# Fitting a helical minibinder to a DUF4254 protein

This site posed the problem of covering greasy side chains while accommodating the charges beside them. It lay on a DUF4254 domain-containing protein from Nocardia huaxiensis, and the binder was an 82-residue helical miniprotein. All structures and binding effects here are predictions; no binder was made or tested.

Target sequence: MKLSSELWADHRRRRLEPPAPTESAFPTGEALLSAIRNHHIDDHPLTRYANKLGTVHRLLLKIPGTRTMLGIERVELIHAIDSWARTGDPTRQSCGSLGARIDLIAETQVRAYHLLMSEDPGDPRVHAAWHDLAQLVDDYTCATAESAS

Starting binder: LRELIRRIARMLRRLARGAPDPERALDNILYALRRASAEADSDDDADEVSELWDRFLTLEFRYYRRRRRRRRRRRRRRRRRR

Co-folded model of the target and the binder:
């Protein structure tokens, strides 16, 4: 039986098809954090929006005078995330705005990283920022795990 | 700079496997990363250092998540007692 080349062709075809969303349909909290840091951006709408929110928050930190323009972009990104959530699992709305959650994660990681780069690592503000980030990501993970199940 | 990058990568691997004093390990890696960032002159070196920063920040986040879980258990225990 000569099946290897036919099986390989079918395998390659399946790999080239757009992947179905992951079983959870949500990126992990760590994937969001990596995208916000502009390091690894999966081909997923949420990680792409999170990457853009990271850029917005970095610019807000550097250039306060553009606050109005960046604020509009920030709101548009939050709404884009919420629009994405409405087209999916109906349980996604049970815990409020997913866009607001991811925006706050982005803001907090940008601030936590900034503090880590500029302050002594023993500074209480550094510890508080990283603790807050952990809480926000745990909240995201719980909310999206309930939606996926 | 190449040796510093390799040293940071080894430190990150050891921390990921479990360090006896993770807070001290994170501090040591942080200071080494700051040095590597200051020494990176080429785009290739900057990209390698950026990759190390991503790995470090992941482990930093995981450390604080573990700390928070310990604090949450203590708070829940106190609330159940009262």
């Amino acid at each position: 039986m000569k099946l290897s080349s036919e099986l390989w062709a079918d395998h390659r075809r399946r790999r080239l098809e757009p992947p179905a969303p992951t079983e959870s349909a949500f990126p992990t909290g760590e994937a969001l954090l990596s995208a916000i840091r502009n390091h690894h951006i999966d081909d997923h709408p949420l990680t792409r929006y999170a990457n853009k929110l990271g850029t917005v928050h970095r610019l807000l930190l550097k250039i306060p005078g553009t606050r109005t323009m960046l604020g509009i972009e920030r709101v548009e990104l939050i709404h884009a995330i919420d629009s994405w959530a409405r087209t999916g699992d109906p349980t996604r709305q049970s815990c409020g705005s997913l866009g607001a959650r991811i925006d706050l994660i982005a803001e907090t990681q940008v601030r936590a990283y900034h503090l880590l780069m500029s302050e002594d690592p023993g500074d209480p503000r550094v510890h508080a920022a990283w603790h807050d980030l952990a809480q926000l990501v745990d909240d995201y993970t719980c909310a999206t795990a309930e939606s996926a199940s | 700079l190449r040796e510093l990058i390799r040293r940071i990568a080894r430190m990150l691997r050891r921390l990921a496997r479990g360090a006896p004093d993770p807070e001290r390990a994170l501090d040591n890696i942080l200071y080494a990363l700051r040095r590597a960032s200051a020494e990176a002159d080429s785009d290739d070196d900057a990209d390698e250092v950026s990759e190390l920063w991503d790995r470090f920040l992941t482990l930093e986040f995981r450390y604080y998540r573990r700390r928070r879980r310990r604090r949450r258990r203590r708070r829940r225990r106190r609330r159940r007692r009262r």

Initially, the binder's third helix laid Trp53, Leu57, Phe61 and Tyr64 across a patch including target Leu33, Tyr113, Met117 and Trp130. Nearby binder side chains formed salt bridges with target Glu30, Arg37 and Asp138, while the second helix met the target loop around Pro121. Each step modified the best design so far, the current lead, and was compared with it.

## Step 1: L30A/R34L/T58V/Y64K

L30A/R34L/T58V/Y64K was predicted to weaken binding greatly, and no reliable complex emerged. Binder Leu30 had rested on target Leu116 and Pro121, while Arg34, Thr58 and Tyr64 had hydrogen-bonded to the target's backbone, Arg37 and His127, respectively. Leucine and valine side chains cannot make such bonds, but no single substitution could be blamed.

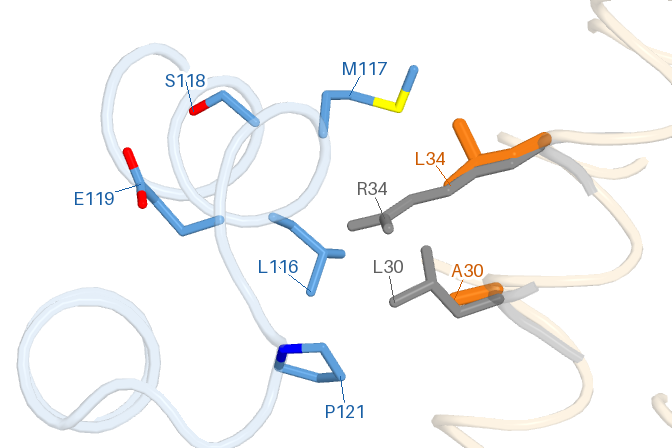
R34L and L30A overlaid on the earlier pose near target Leu116, Glu119 and Pro121, with old side chains gray, new ones orange and target residues blue. Dashes in these pictures mark polar contacts in a single prediction; the text goes by what most predictions agree on, which may be fewer bonds.

## Step 2: Y31M/Y64H

Y31M/Y64H gave a far poorer predicted binder, with no trustworthy placement. Binder Tyr31 had lain against target Pro121, and Tyr64 against target His127 and Trp130. Methionine lacks a flat ring and histidine has a shorter reach, so either could have loosened the fit.

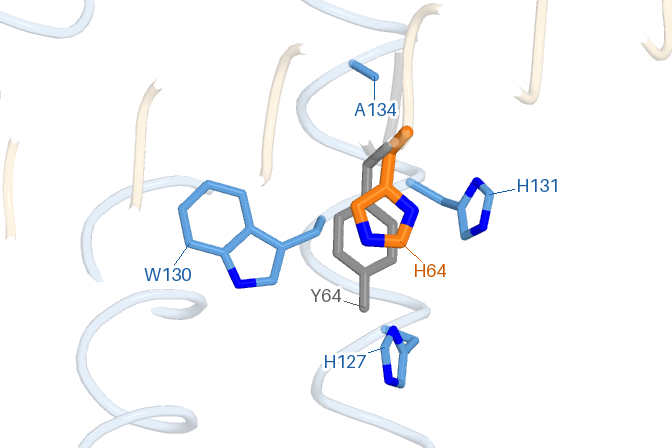
Y64H beside target His127, Trp130 and His131.

## Step 3: E23D/F56A/L57R/Y64H

E23D/F56A/L57R/Y64H came out far behind in the prediction, its position on the target uncertain. Binder Glu23 and Phe56 had only grazed the target, but Leu57 had nestled against target Arg37, Tyr113 and Trp130, where a positive charge would probably be unwelcome. These first three variants all replaced binder Tyr64, which implicated it without isolating it.

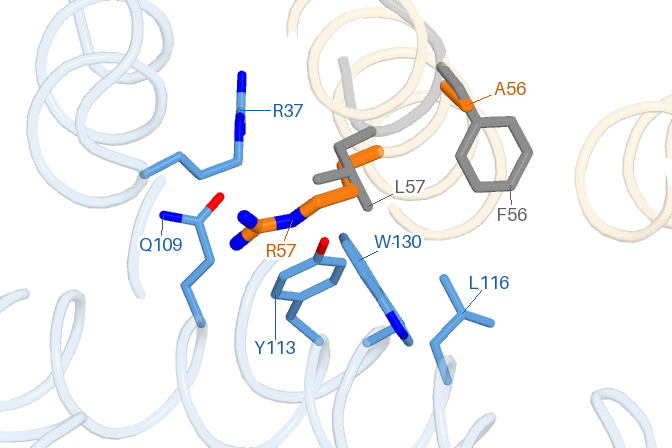
L57R and F56A overlaid on the earlier pose near target Arg37, Tyr113, Leu116 and Trp130.

## Step 4: R71W

R71W was predicted to strengthen binding and became the current lead. Binder Arg71 had only brushed target His131, and the tryptophan made no lasting target contact, so the contacts did not explain the gain.

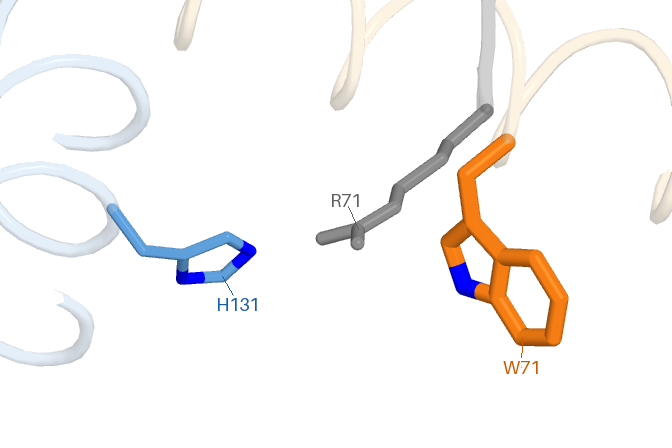
R71W near target His131.

## Step 5: R34Q/D54Q/E60A/R68Y

R34Q/D54Q/E60A/R68Y was a poorer predicted binder and was set aside. Binder Gln34 kept the hydrogen bond to the backbone of target Leu116 but lost that to Glu119, and the small Ala60 touched target Trp130 but no longer Leu116. Binder Gln54 and Tyr68 still met target Arg37 and Asp138, respectively, without the former salt bridges. Any of these losses could have contributed.

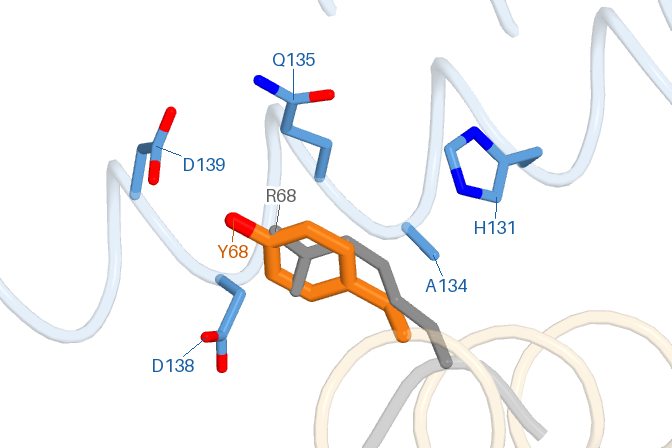
R68Y near target Gln135 and Asp138.

## Step 6: E60L/R65L

With E60L/R65L, the design came out far ahead in the prediction and became the current lead. Binder Leu60 lay against target Leu116 and Trp130, as the glutamate had. Burying a carboxylate against hydrocarbon costs it its water, so leucine plausibly suited this spot better. Binder Leu65 gave up a salt bridge to target Glu30 and leaned on target Asp138 instead. Neither substitution was tried alone, so the credit belonged to the pair.

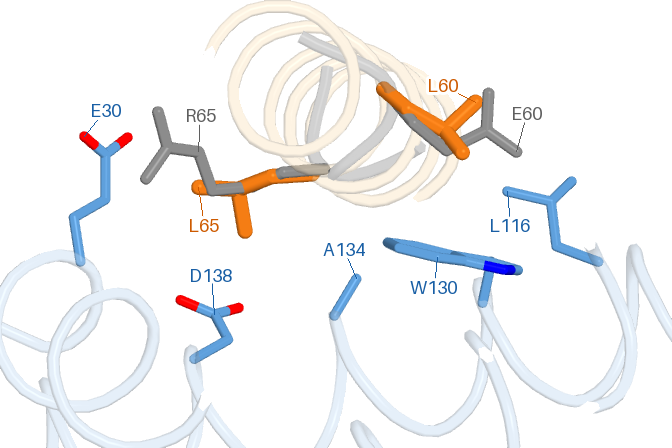
E60L and R65L among target Glu30, Leu116, Trp130 and Asp138.

## Step 7: F56Y/F61W

F56Y/F61W was predicted to weaken binding sharply. Binder position 56 skimmed target Leu116 before and after. Binder Phe61 had sat among target Glu30, Leu33, Leu133, Ala134 and Val137, whereas tryptophan reached Trp130 but lost Leu133 and Ala134. The larger ring may have seated poorly in this pocket.

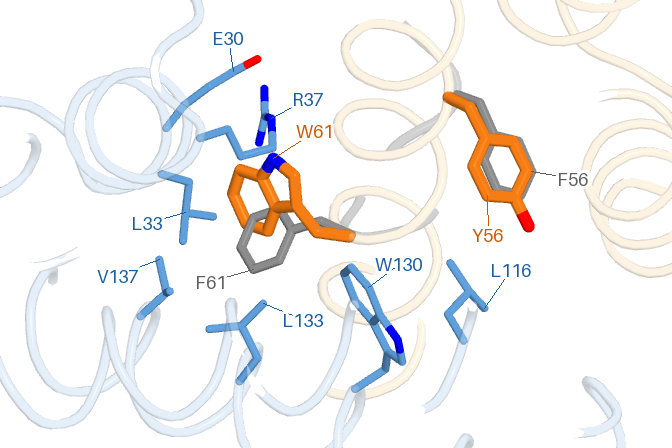
F61W and F56Y with target Leu33, Leu116, Trp130, Leu133 and Val137.

## Step 8: D54Q/F56Y/R68Y/R77G

D54Q/F56Y/R68Y/R77G yielded a better predicted binder and took over as the current lead. Binder Tyr68 exchanged a salt bridge with target Asp138 for broad contact along target His131, Ala134, Gln135 and Asp138, as a flat ring can on a helix surface. Binder Gln54 hydrogen-bonded to target Arg37 in place of a salt bridge and still touched target His39, though without a hydrogen bond. Binder Tyr56 remained marginal, and position 77 stayed clear of the target.

D54Q and R68Y had also appeared in step 5, and F56Y in step 7, so a losing combination need not condemn each member. The reappearance of F56Y here pointed to F61W as the likelier problem in step 7.

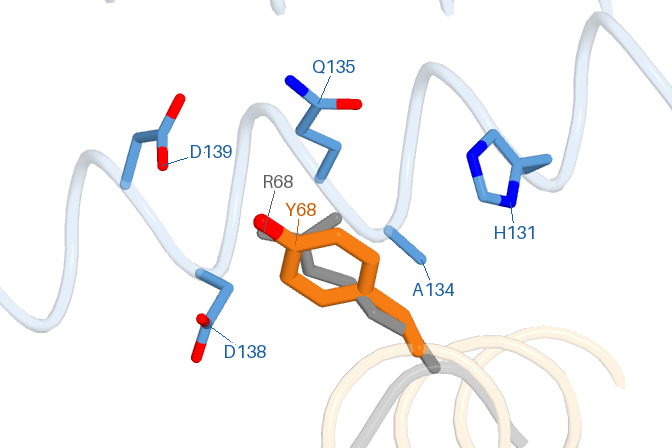
R68Y alongside target His131, Ala134, Gln135 and Asp138.

## Step 9: E51Q/F61Y

E51Q/F61Y fell behind in the prediction. Binder Glu51 had hydrogen-bonded to target His39, which glutamine scarcely reached. Binder Tyr61 kept most of phenylalanine's neighbors but, like tryptophan, lost target Leu133. A hydroxyl may fit badly in that largely nonpolar pocket, though the lost hydrogen bond could also account for the result.

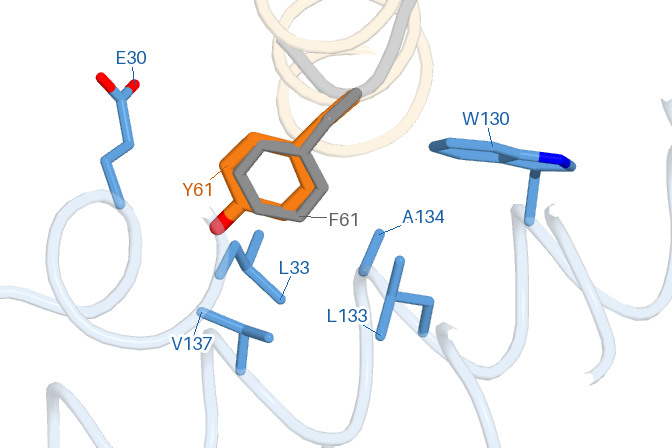
F61Y among target Leu33, Leu133, Ala134 and Val137.

## Step 10: R35D/E48A

R35D/E48A left predicted binding essentially unchanged, so the current lead stood. Neither binder position engaged the target before or after, which probably explained why even a charge reversal was tolerated.

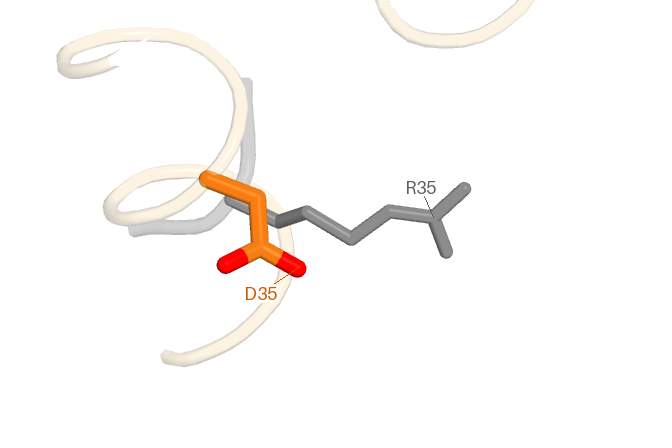
R35D, with no target residue close enough to draw.

## Step 11: Y31A/L60F/R62Q/R69S

Y31A/L60F/R62Q/R69S was a much poorer predicted binder. Binder Ala31 lost tyrosine's hydrogen bond to target Asp120 and its contact with Pro121. Binder Gln62 reduced a salt bridge with target Glu30 to a hydrogen bond, and Ser69 forfeited the bridge to target Asp138. Binder Phe60 kept leucine's partners, target Leu116 and Trp130. The losses around the rim offered a plausible explanation, although the bulkier ring could not be cleared.

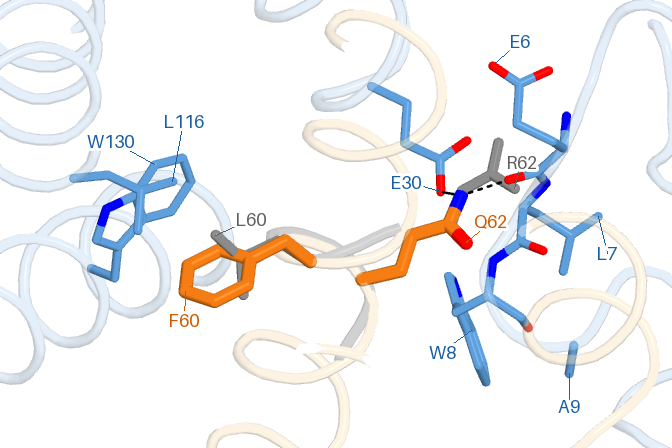
L60F and R62Q near target Glu30, Leu116 and Trp130, with the old binder overlaid on the new pose.

## Step 12: R13D/E48A

R13D/E48A came out about level in the prediction and was not kept. Binder position 13, in the first helix, and position 48, in the third, had no persistent target partners with either side chain.

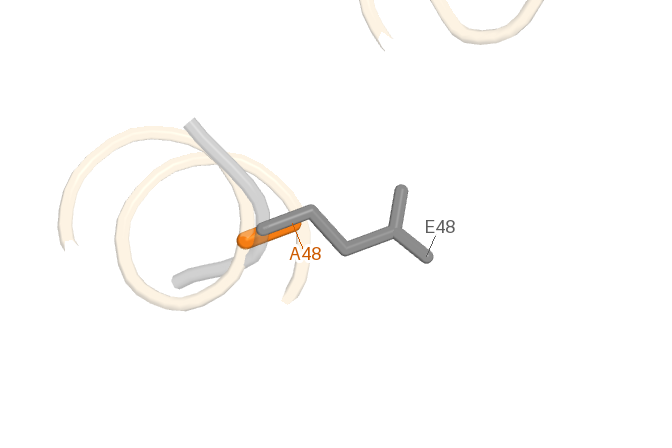
E48A, with no target residue near enough to show.

## Step 13: L30H/R55D

Predicted binding barely moved with L30H/R55D, and the current lead stayed. Binder His30 took over leucine's contacts with target Leu116 and Pro121, while position 55 remained unengaged. Binder Arg34 lost its hydrogen bonds to the target backbone, suggesting that these were dispensable here or that something offset their loss.

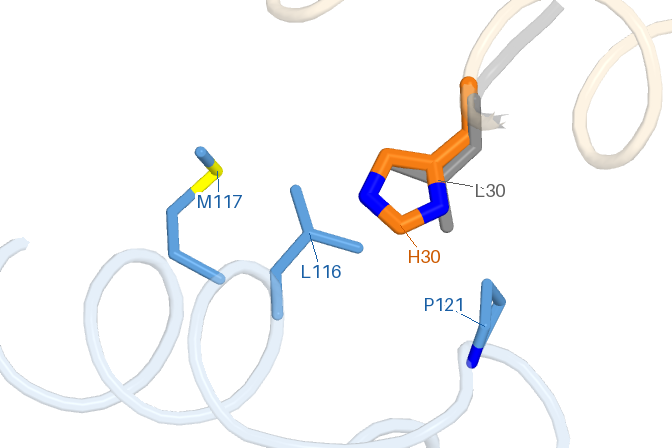
L30H beside target Leu116, Met117 and Pro121.

## Step 14: R55D

R55D alone made no real difference to predicted binding and was dropped. Neither side chain held a target contact. This implied that L30H had also been roughly neutral in step 13.

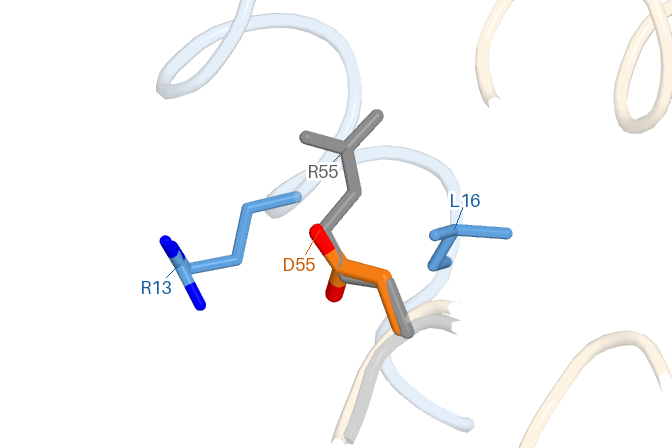
R55D with target Arg13 and Leu16, the old binder overlaid on the new pose.

## Step 15: R55D/R76G

R55D/R76G was about as good a predicted binder as the current lead, which it did not replace. Binder position 76, in the arginine-rich tail, had no stable target partner before or after, much like position 55.

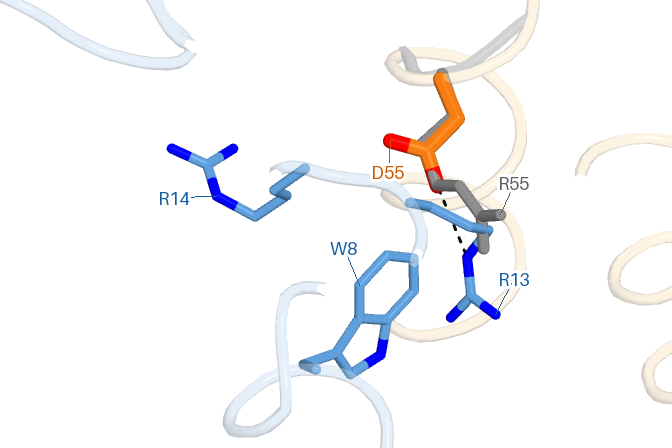
R55D with target Trp8, Arg13 and Arg14, the old binder overlaid on the new pose.

## Step 16: R34Y/W53V/Q54D/R62Y

R34Y/W53V/Q54D/R62Y was predicted to weaken binding and was discarded. Binder Val53 lost tryptophan's contact with target Met117, Tyr34 lost the backbone hydrogen bond to target Glu119, and Tyr62 replaced the salt bridge to target Glu30 with a hydrogen bond. Binder Asp54 restored the bridge to target Arg37, but the combination still fell short.

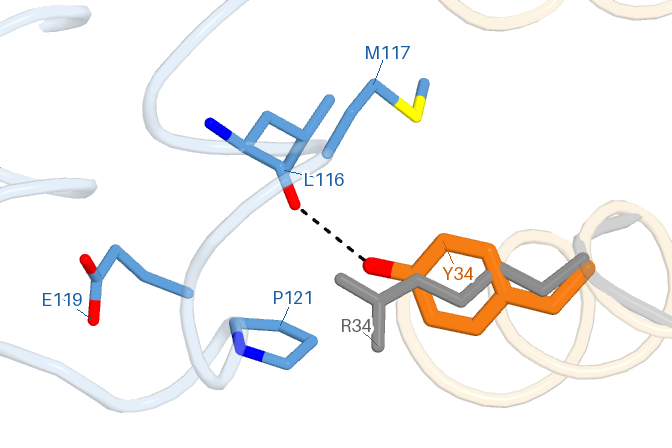
R34Y near target Leu116, Met117, Glu119 and Pro121.

## The resulting design

The best design came from step 8 and carried D54Q/F56Y/E60L/R65L/R68Y/R71W/R77G. It was a far better predicted binder than the start, with a confidently modelled interface.

Final binder: LRELIRRIARMLRRLARGAPDPERALDNILYALRRASAEADSDDDADEVSELWQRYLTLLFRYYLRRYRRWRRRRRGRRRRR

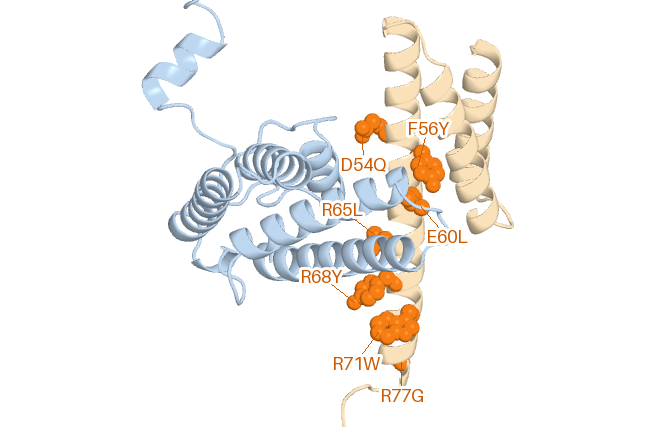
The final complex, with the target pale blue, the binder pale orange and side chains that differ from the start as orange spheres.

## What this target wants

The predictions favored a nonpolar center on the binder's third helix: Leu57 and Leu60 against target Trp130, Phe61 in the pocket by target Leu33, Leu133 and Val137, and Leu65 alongside. Binder aromatics extended the contact, with Trp53 on target Met117, Tyr64 on His127 and Trp130, Tyr68 along His131 to Asp138, and Tyr31 on the Pro121 loop.

At the rim, the favored design paired binder Arg62 with target Glu30, and Arg69 and Arg72 with target Asp138. Binder Glu51 hydrogen-bonded to target His39, Gln54 and Thr58 to target Arg37, and Arg34 to the target backbone. Binder position 30 accepted leucine or histidine, while charge changes at 13, 35, 48, 55 and 76 mattered little.

The predictions argued against charge at binder positions 57 and 60, a larger or more polar ring at 61, replacing Tyr31 or Tyr64, shrinking Trp53, and removing the arginines at 62 and 69. Each of these inferences rested on substitutions made in combination.